# Recognition of a BED-Type Domain by an Antibody Fv: A Case Study

The target is a BED-type domain-containing protein from *Dreissena polymorpha*, and the binder is an antibody Fv made of a heavy chain (H:) and a light chain (L:). The structures and outcomes below come from a computational model; they are plausible predictions that no experiment has verified.

Target sequence: MKFLPVGYNTQDLEKQAKNKWRWQWLSECDSKGMKWTDWLKKIDVCGVAYCTFCGKTINYKSNGKKALKLHCEDGNHQKIANVVKTNSVSSILAI

Starting binder sequence (VH and VL): VH: EVQLVESGGGLVQPGGSLRLSCAASGFDFETYLMSWVRQAPGKGLEWVSVIISEVNIDYADSVKGRFTISRHNSKNTLYLQMNSLRAEDTAVYYCARLSLNDGVWGQGTTVTVSS VL: DIVMTQSPSFLSASVGDRVTITCRASQGVYSHRLAWYQQKPGKAPKLLIYAAKLLESGVPSRFSGSGSGTEFTLTISSLQPEDFATYYCQQFYDWFRVTFGQGTKLEIK

The two are predicted to dock like this:
Amino acid sequence: MKFLPVGYNTQDLEKQAKNKWRWQWLSECDSKGMKWTDWLKKIDVCGVAYCTFCGKTINYKSNGKKALKLHCEDGNHQKIANVVKTNSVSSILAI
Amino acid sequence: EVQLVESGGGLVQPGGSLRLSCAASGFDFETYLMSWVRQAPGKGLEWVSVIISEVNIDYADSVKGRFTISRHNSKNTLYLQMNSLRAEDTAVYYCARLSLNDGVWGQGTTVTVSS
Amino acid sequence: DIVMTQSPSFLSASVGDRVTITCRASQGVYSHRLAWYQQKPGKAPKLLIYAAKLLESGVPSRFSGSGSGTEFTLTISSLQPEDFATYYCQQFYDWFRVTFGQGTKLEIK
Repeated sequence: MKFLPVGYNTQDLEKQAKNKWRWQWLSECDSKGMKWTDWLKKIDVCGVAYCTFCGKTINYKSNGKKALKLHCEDGNHQKIANVVKTNSVSSILAI
Repeated sequence: EVQLVESGGGLVQPGGSLRLSCAASGFDFETYLMSWVRQAPGKGLEWVSVIISEVNIDYADSVKGRFTISRHNSKNTLYLQMNSLRAEDTAVYYCARLSLNDGVWGQGTTVTVSS
Repeated sequence: DIVMTQSPSFLSASVGDRVTITCRASQGVYSHRLAWYQQKPGKAPKLLIYAAKLLESGVPSRFSGSGSGTEFTLTISSLQPEDFATYYCQQFYDWFRVTFGQGTKLEIK
């Protein structure tokens, strides 16, 4: 199973997408302050990303970043995000 | 209601082949990562394979090269093609939708590999 | 690979008892990747707890989970007859691969 590495050139992959993938989206934060990089991965499919929290793809082809923003504010996604945030100090110390 | 229903299990001789199917309903099947998990008689749960797409697939070492996972998204169906079957492949095979916030399982289909 | 080891492997307890099952990981596991399943004979596993401590919908409140790092616990605060089952911890050590503990069989005295 493979995610595209950060900075990978997606120009050819995304040629037919109305809204193209932008690596800068990984620096976005949700309404509770979690960076999108914690759950969002780009996969080798045009106009599609993957949520590692919810185990599902997100199609951003038509609505771009708005589709990703709408997804991460969903209640089921936020339940996982909240657990990750409550453990972040312990995780930092373990690295 | 989310449902997963496996079929295609049966009795097969060592070296034989079998194709399992899993019919999914009640959710947007094509967007989800799907998994196969098996359980040998009297034993624990063992992950077998996972698929997101035709290029995002993985297998447990014990089945790599013999089993092929696939999906047909318009039919809401997950498949497991099992070739070169061995006695140790005898198990109940579960179709599952597993993620950090959910775990949905079918009832399983029994595969018996025996002379 | 991360090995998940449950203790005890077998447990006999009475209705009304407080029961604790422990899952130890060979390496640190992020809490959001840890789940607990219940399995009754002849049935598929049923999710009880996800993200180490969050109760799945429809699961009785006598079930709870805790822990972090390499040690996680499942607690049943007052054992009921319907809780006779085998319990598994499960973790994602990648976003797609999972491992299960060997199971804990809980029998009623």

Antibody residues are numbered sequentially along each chain, not by an antibody numbering scheme. Binder residues carry a chain prefix; target residues are identified as such.

The modelled site combined several surfaces of the target: its N-terminal tail (M1 to F3), a loop containing I43 and D44, strand residues Y50 and G55 to T57 with the connecting residues T52 to C54, and a helical face including K79, I80, V83 and N87.

In the starting model, the heavy chain lay along the strands. The backbones of H:T31 and H:L33 hydrogen-bonded with those of target T57 and G55, while H:Y32 lay against target K56. In CDR-H2, H:I52 touched target M1 and Y50. In CDR-H3, H:L100 reached target F53 and I80. The light chain covered the helix with L:H32, L:Y50, L:A51 and L:L54, and L:W95 and L:F96 met the tail.

Each design below was built on the parent sequence, meaning the best design up to that point.

## 1. L:W95D

This design replaced the tryptophan at position 95 of CDR-L3 with aspartate. The predicted effect was negative, and the parent sequence was kept. In the parent, L:W95 rested on target M1, F3, Y50 and T52, a mostly nonpolar group. The model gave no reliable placement for the variant, so its new contacts could not be read. A likely reason is that a small, charged side chain could not replace a broad aromatic surface here.

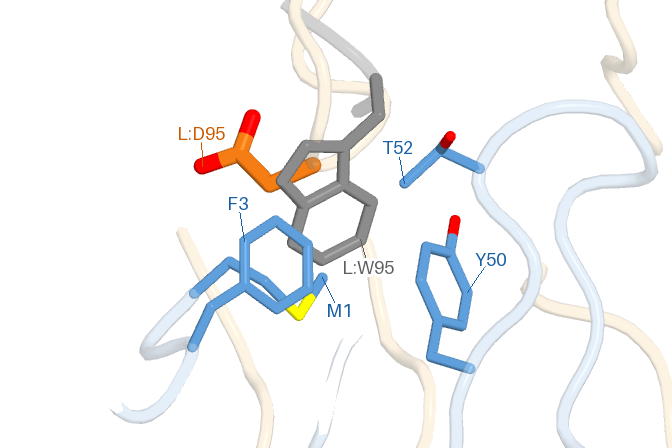
L:W95D, with the old side chain in gray, the new one in orange and target residues M1, F3, Y50 and T52 in blue. The close-ups each come from a single predicted structure, whose polar contacts are dashed; the discussion ignores those that don't recur across predictions.

## 2. H:V55N + L:A51S

Two substitutions were made together, one in CDR-H2 and one in CDR-L2. Predicted binding was essentially unchanged, so the parent sequence stayed in place. H:V55 had no steady partner, whereas H:N55 touched target D44. On the light chain, L:S51 kept the contact with target V83 that L:A51 had made. Elsewhere, H:N56 gained target I43 and L:F96 gained target F3, but H:S99 lost target C54, L:H32 lost target I80, and H:N101 lost its hydrogen bond to the backbone of target N76. These gains and losses may have offset one another; the pair does not reveal the effect of either substitution alone.

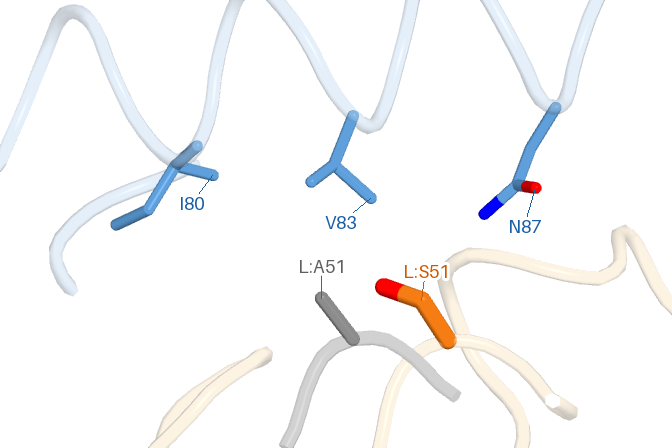
L:A51S from the paired design, shown with target residues I80, V83 and N87.

## 3. H:V55R + H:N56L

This design changed two neighboring CDR-H2 residues. Predicted binding was stronger, and both substitutions were carried forward into a new parent sequence. H:R55 formed a salt bridge with target D44, where H:V55 had made no steady contact. H:N56 had touched target M1 and hydrogen-bonded to the backbone of target K2; H:L56 gave up that bond but touched both M1 and I43. H:S99 also gained a hydrogen bond to the backbone of target C54, while L:H32 lost its contact with target I80. The complementary charges and the added nonpolar contact both suit this corner, but the design cannot divide the predicted benefit between them.

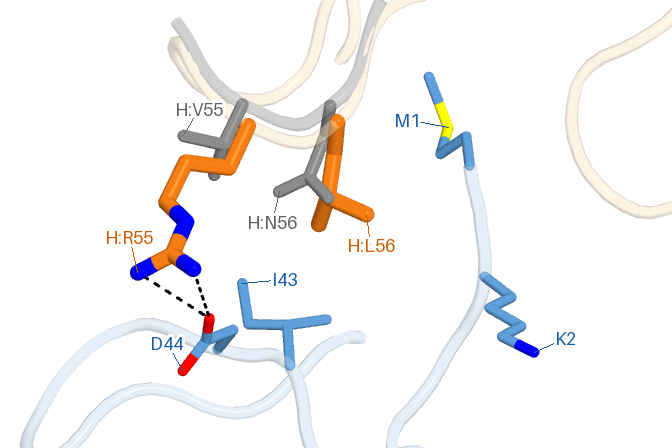
H:V55R and H:N56L, shown with target residues M1, K2, I43 and D44.

## 4. L:A51E

Here the CDR-L2 alanine became glutamate. Predicted binding was far weaker, and the parent sequence was retained. L:A51 had made a small contact with target V83 on the helix. With glutamate, the model no longer placed the binder with confidence, leaving no new contacts to interpret. The larger, charged side chain was probably a poor match for a spot beside a nonpolar valine, whereas the small serine tried earlier, in a pair, had kept the V83 contact.

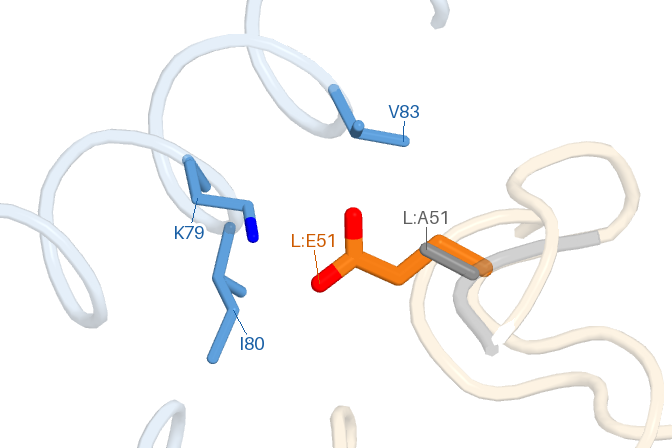
L:A51E, shown with target residues K79, I80 and V83.

## 5. H:I57L

This substitution exchanged one nonpolar residue for another of equal size near the end of CDR-H2. It was expected neither to help nor to hurt, and the parent sequence did not change. Both H:I57 and H:L57 came only marginally close to target M1, and no other contact changed. The position appeared to lie at the margin of the interface, which would explain its indifference to the swap.

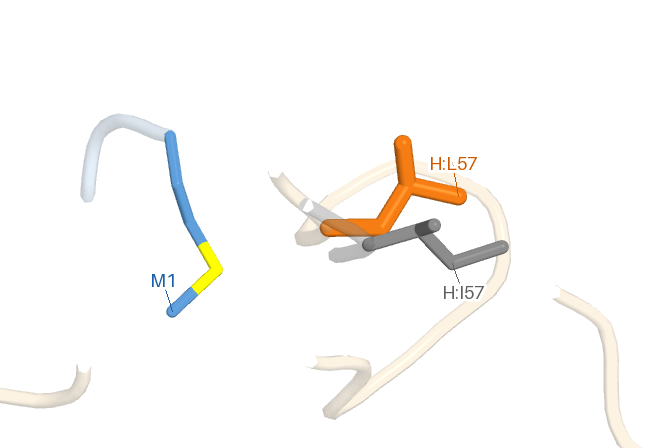
H:I57L, shown with target residue M1.

## 6. H:L56A + L:G28L

One substitution shortened a CDR-H2 side chain, and the other added a larger one in CDR-L1. Together they were expected to hurt binding, and neither was kept. H:L56 had touched target M1 and I43; H:A56 retained M1 but lost I43. L:G28 had no steady target contact, and neither did L:L28. H:L33 gained a contact with target Y50, which evidently did not make up the difference. The shorter H:A56 side chain offers less nonpolar surface, a plausible contributor, but the effect of L:L28 was not isolated.

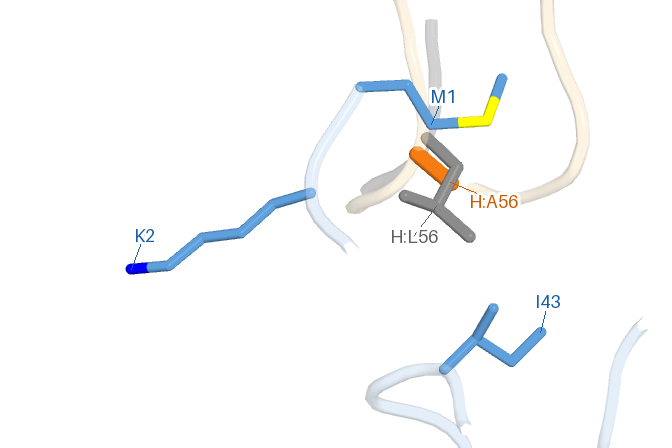
H:L56A from the paired design, shown with target residues M1, K2 and I43.

## 7. H:S99E

In CDR-H3, serine 99 was replaced by glutamate. The predicted effect was close to neutral, and the parent sequence was kept. H:S99 had touched target C54 and hydrogen-bonded to its backbone; H:E99 instead met target K56, a partner of opposite charge. The whole pose shifted, however. H:E30 gained a salt bridge with target K61, H:D28 a hydrogen bond to target N59, and H:T31 a contact with N59. In exchange, the backbone pairings of H:T31 with target T57 and H:L33 with target G55 disappeared, as did the contact between H:Y32 and target K56. The new polar contacts may have roughly balanced those losses.

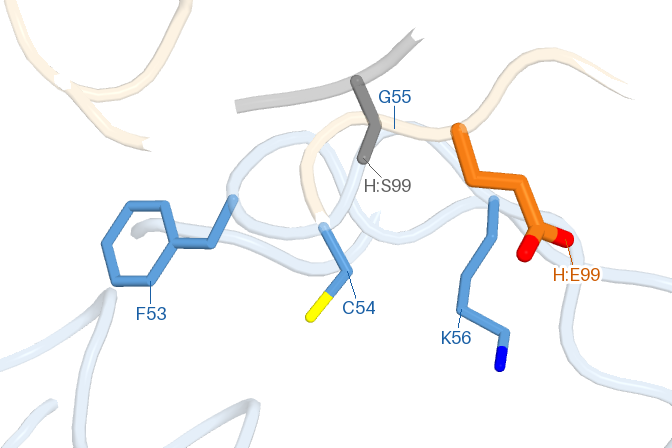
H:S99E, shown with target residues F53, C54, G55 and K56.

## 8. H:T31N

This CDR-H1 substitution put asparagine in place of threonine. Predicted binding was far weaker, so the parent sequence remained. H:T31 had bonded through its backbone to target T57, an interaction that does not directly use the side chain. The variant had no dependable modelled pose. The contacts therefore do not explain why such a modest change of side chain had so large a predicted cost.

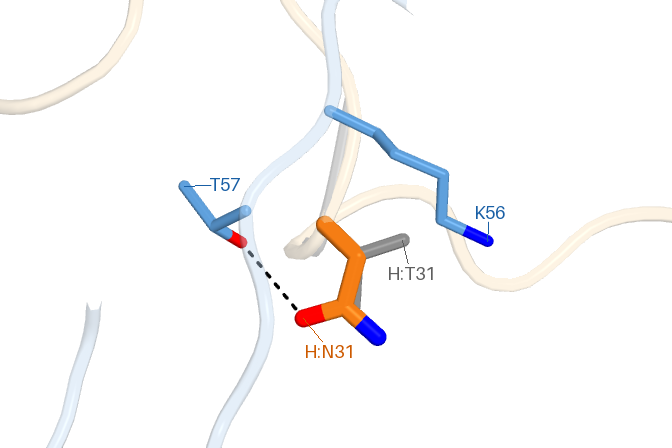
H:T31N, shown with target residues K56 and T57.

## 9. H:L33F

Here a CDR-H1 leucine became phenylalanine. The predicted effect was negative, and the substitution was not adopted. H:L33 had paired backbone to backbone with target G55. H:F33 lost that pairing and touched target Y50 instead. Around it, H:I52 exchanged target Y50 for T57, H:L100 lost target I80, and H:N101 lost its hydrogen bond to the backbone of target N76. H:S99 gained a contact with target G55, and L:S31 a hydrogen bond to target N87. The bulkier ring probably disturbed the neighboring contacts more than its own new one repaid.

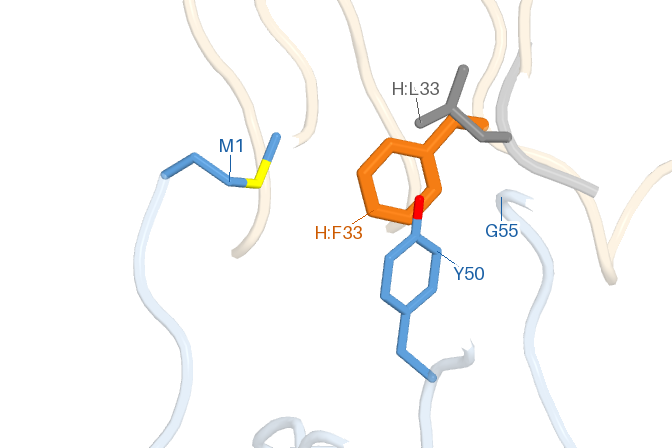
H:L33F, shown with target residues M1, Y50 and G55.

## 10. H:I52L

This design swapped isoleucine for leucine in CDR-H2. Predicted binding was stronger, and H:L52 joined the parent sequence. H:I52 had touched target Y50; H:L52 kept that contact and added target T57. H:N101 also gained target C54, while H:S99 lost its hydrogen bond to the backbone of C54. Since the two side chains are equally nonpolar and equal in size, the different branching of leucine may have allowed the wider contact.

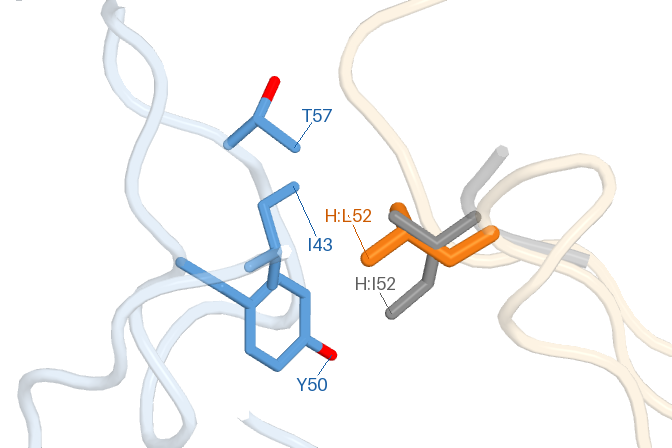
H:I52L, shown with target residues I43, Y50 and T57.

## 11. H:L33M + L:H32Y

This design combined a CDR-H1 substitution with one in CDR-L1. The pair was expected to weaken binding, and the parent sequence was left as it was. H:M33 touched target M1 and Y50 but lost the backbone pairing with target G55. L:H32 had covered target I80, V83 and V84; L:Y32 kept only V84. In CDR-H3, H:L100 lost its backbone pairing with target F53, and H:S99 and H:N101 lost target C54, although H:N101 gained a hydrogen bond to target N76. L:W95 gained target K41. Both substituted positions lost contacts, so the pair alone could not assign the cost.

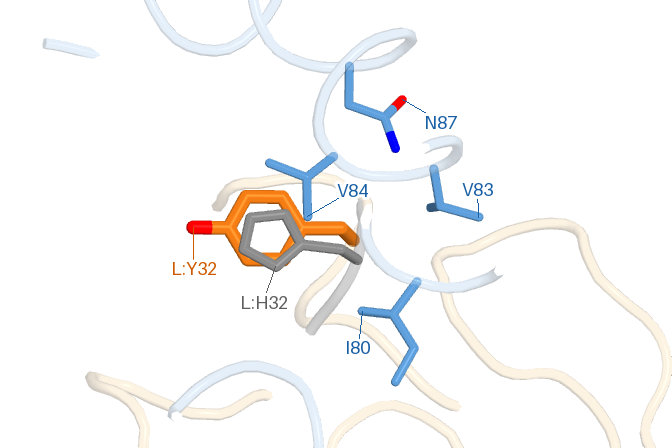
L:H32Y from the paired design, shown with target residues I80, V83, V84 and N87.

## 12. L:H32Y

The light-chain substitution was next tested alone on the same parent. Predicted binding was far weaker, and histidine was retained. Again L:Y32 touched only target V84, having lost I80 and V83. H:L100 lost its backbone pairing with target F53, H:S99 lost target C54, and H:T31 lost one of its two backbone hydrogen bonds to target T57. L:W95 again gained target K41. Tyrosine at this position was thus enough to produce a large predicted loss, perhaps because the larger ring fitted the helix poorly. The pair had fared less badly, so H:M33 may have softened the effect, though the contacts do not show how.

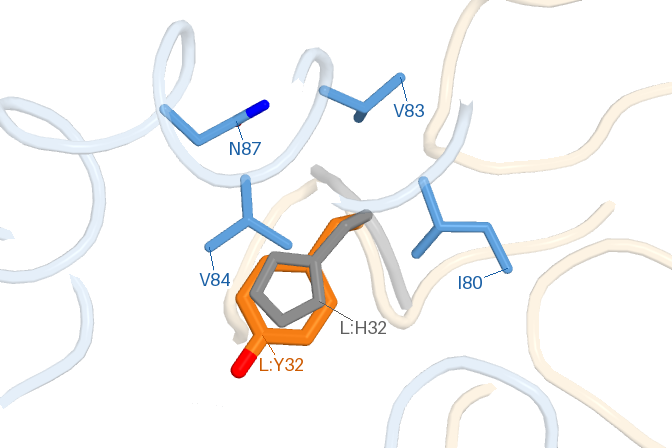
L:H32Y as a single substitution, shown with target residues I80, V83, V84 and N87.

## 13. H:Y32L

In CDR-H1, tyrosine 32 was replaced by leucine. This was expected to hurt binding, and the parent sequence was kept. H:Y32 had lain against target K56; H:L32 came only marginally near target T57. The pose moved, costing the backbone pairings of H:T31 with target T57 and H:L33 with target G55, along with the contact between H:L52 and target Y50. A salt bridge from H:E30 to target K61 and contacts from H:T31 to target V48 and N59 did not compensate. Leucine lacks the aromatic ring that can lie favorably against a lysine, a likely part of the loss.

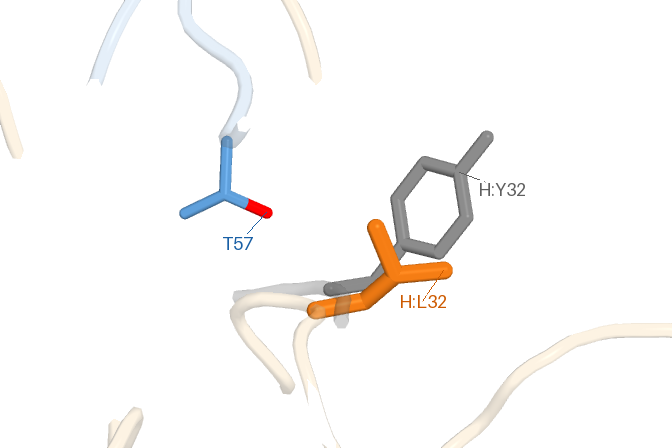
H:Y32L, with the old binder laid onto the new pose and target residue T57 shown.

## 14. L:S31V

This CDR-L1 substitution replaced a small polar residue with a nonpolar one. The predicted effect was positive, and L:V31 was carried forward. L:S31 had only grazed target V83 and N87, whereas L:V31 made steady contact with both. The neighboring L:H32 lost its contact with V83. The gain probably reflects the better match between a nonpolar side chain and target V83.

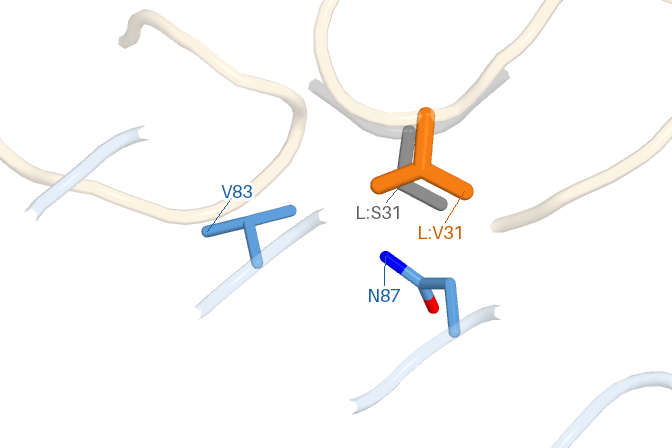
L:S31V, shown with target residues V83 and N87.

## 15. H:S99D

Position 99 of CDR-H3 was revisited, this time with aspartate. Predicted binding was far weaker, and serine was kept. H:S99 had touched target C54; H:D99 moved to target K56, as H:E99 had done. The pose shifted in much the same way, too. H:T31 and H:L33 lost their backbone pairings with target T57 and G55, and H:Y32 lost target K56. H:E30 gained a salt bridge with target K61, H:T31 touched target N59, and H:L100 paired with the backbone of target C54. The contacts do not explain why aspartate fared so much worse than glutamate, though the two were tested on different parent sequences.

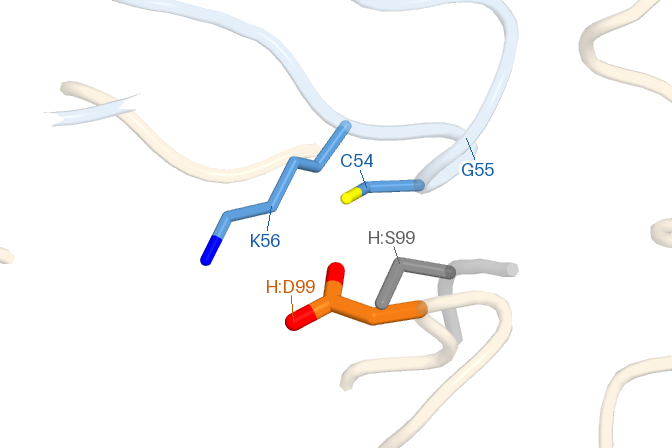
H:S99D, with the old binder laid onto the new pose and target residues C54, G55 and K56 shown.

## 16. H:L100R

This design placed arginine at the nonpolar tip of CDR-H3. Predicted binding was far weaker, and the parent sequence stood. H:L100 had paired with the backbone of target F53 and touched both F53 and I80. H:R100 hydrogen-bonded to the backbone of target T52, paired with the backbone of C54, and touched C54 and G55. The pose shifted, and the backbone pairings of H:T31 and H:L33 were lost, as was the contact between H:Y32 and target K56. New contacts from H:T31 to target N59, L:H32 to F53 and L:K53 to V83 did not compensate. A long, charged side chain was probably ill suited to the nonpolar surface formed by F53 and I80.

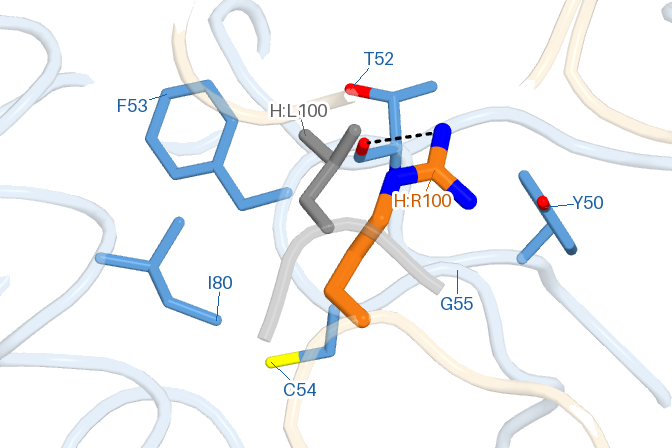
H:L100R, shown with target residues Y50, T52, F53, C54, G55 and I80.

## 17. L:V98S

The last design replaced a CDR-L3 valine with serine. Predicted binding was about the same, and the parent sequence was not changed. Neither L:V98 nor L:S98 had a steady target contact. H:S99 regained a hydrogen bond to the backbone of target C54, with no clear predicted benefit. The position's distance from the target is consistent with the neutral result.

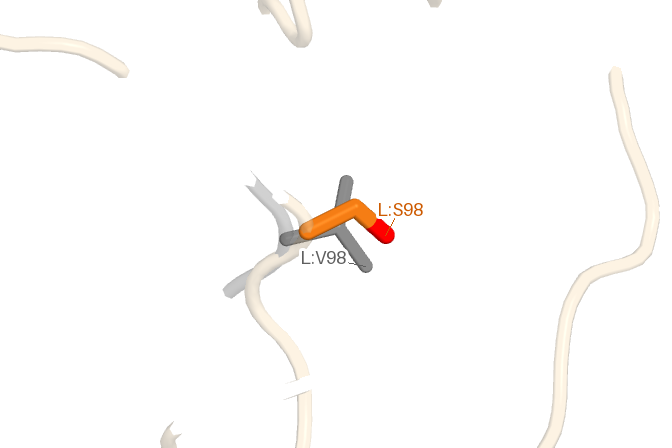
L:V98S, where no target residue lies close enough to be drawn.

## The final design

The best design carried H:I52L, H:V55R, H:N56L and L:S31V, and was predicted to bind far more strongly than the starting sequence.

Final binder sequence (VH and VL): VH: EVQLVESGGGLVQPGGSLRLSCAASGFDFETYLMSWVRQAPGKGLEWVSVILSERLIDYADSVKGRFTISRHNSKNTLYLQMNSLRAEDTAVYYCARLSLNDGVWGQGTTVTVSS VL: DIVMTQSPSFLSASVGDRVTITCRASQGVYVHRLAWYQQKPGKAPKLLIYAAKLLESGVPSRFSGSGSGTEFTLTISSLQPEDFATYYCQQFYDWFRVTFGQGTKLEIK

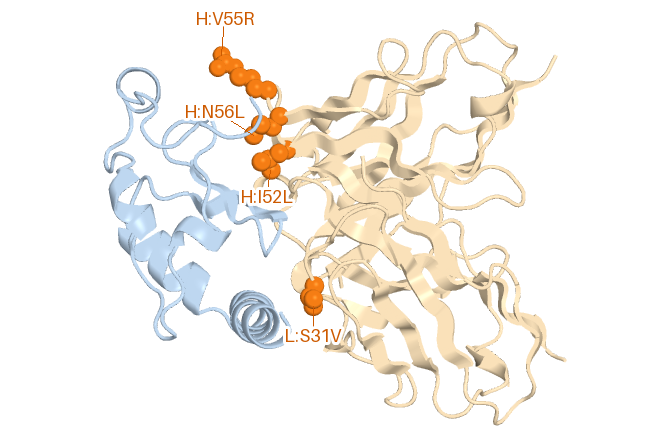
The whole final complex, with the target in pale blue, the binder in pale orange and the side chains that differ from the start as orange spheres.

## What this target wants from a binder

The predictions favor a heavy chain that stays paired with the target's strand. H:T31 and H:L33 hold target T57 and G55 through their backbones, yet their side chains still matter: asparagine at 31 was strongly disfavored, phenylalanine at 33 was unfavorable, and methionine at 33 appeared only in a losing pair. Position 32 favors an aromatic tyrosine over leucine beside target K56.

In CDR-H2, leucine at 52 suits target Y50 and T57. Arginine at 55, facing the acidic D44, and leucine at 56, near I43, are favored as a pair, although their separate contributions remain unknown. In CDR-H3, position 100 calls for a nonpolar side chain against target F53 and I80, and arginine there should be avoided. Small serine is the safest choice tested at 99: glutamate brought no gain, and aspartate a large predicted loss.

On the light chain, the target's helix favors valine at 31 and histidine, not tyrosine, at 32. Position 51 should stay small, since glutamate was strongly disfavored. Position 95 favors a broad aromatic side chain over aspartate near the target's tail and strands. Positions H:57 and L:98 tolerated the single changes tried and seem to offer little leverage.

The broader lesson is to match nonpolar surface with nonpolar side chains, to place charge where an opposite charge is waiting, and to be wary of a new polar contact that comes at the expense of the strand pairing.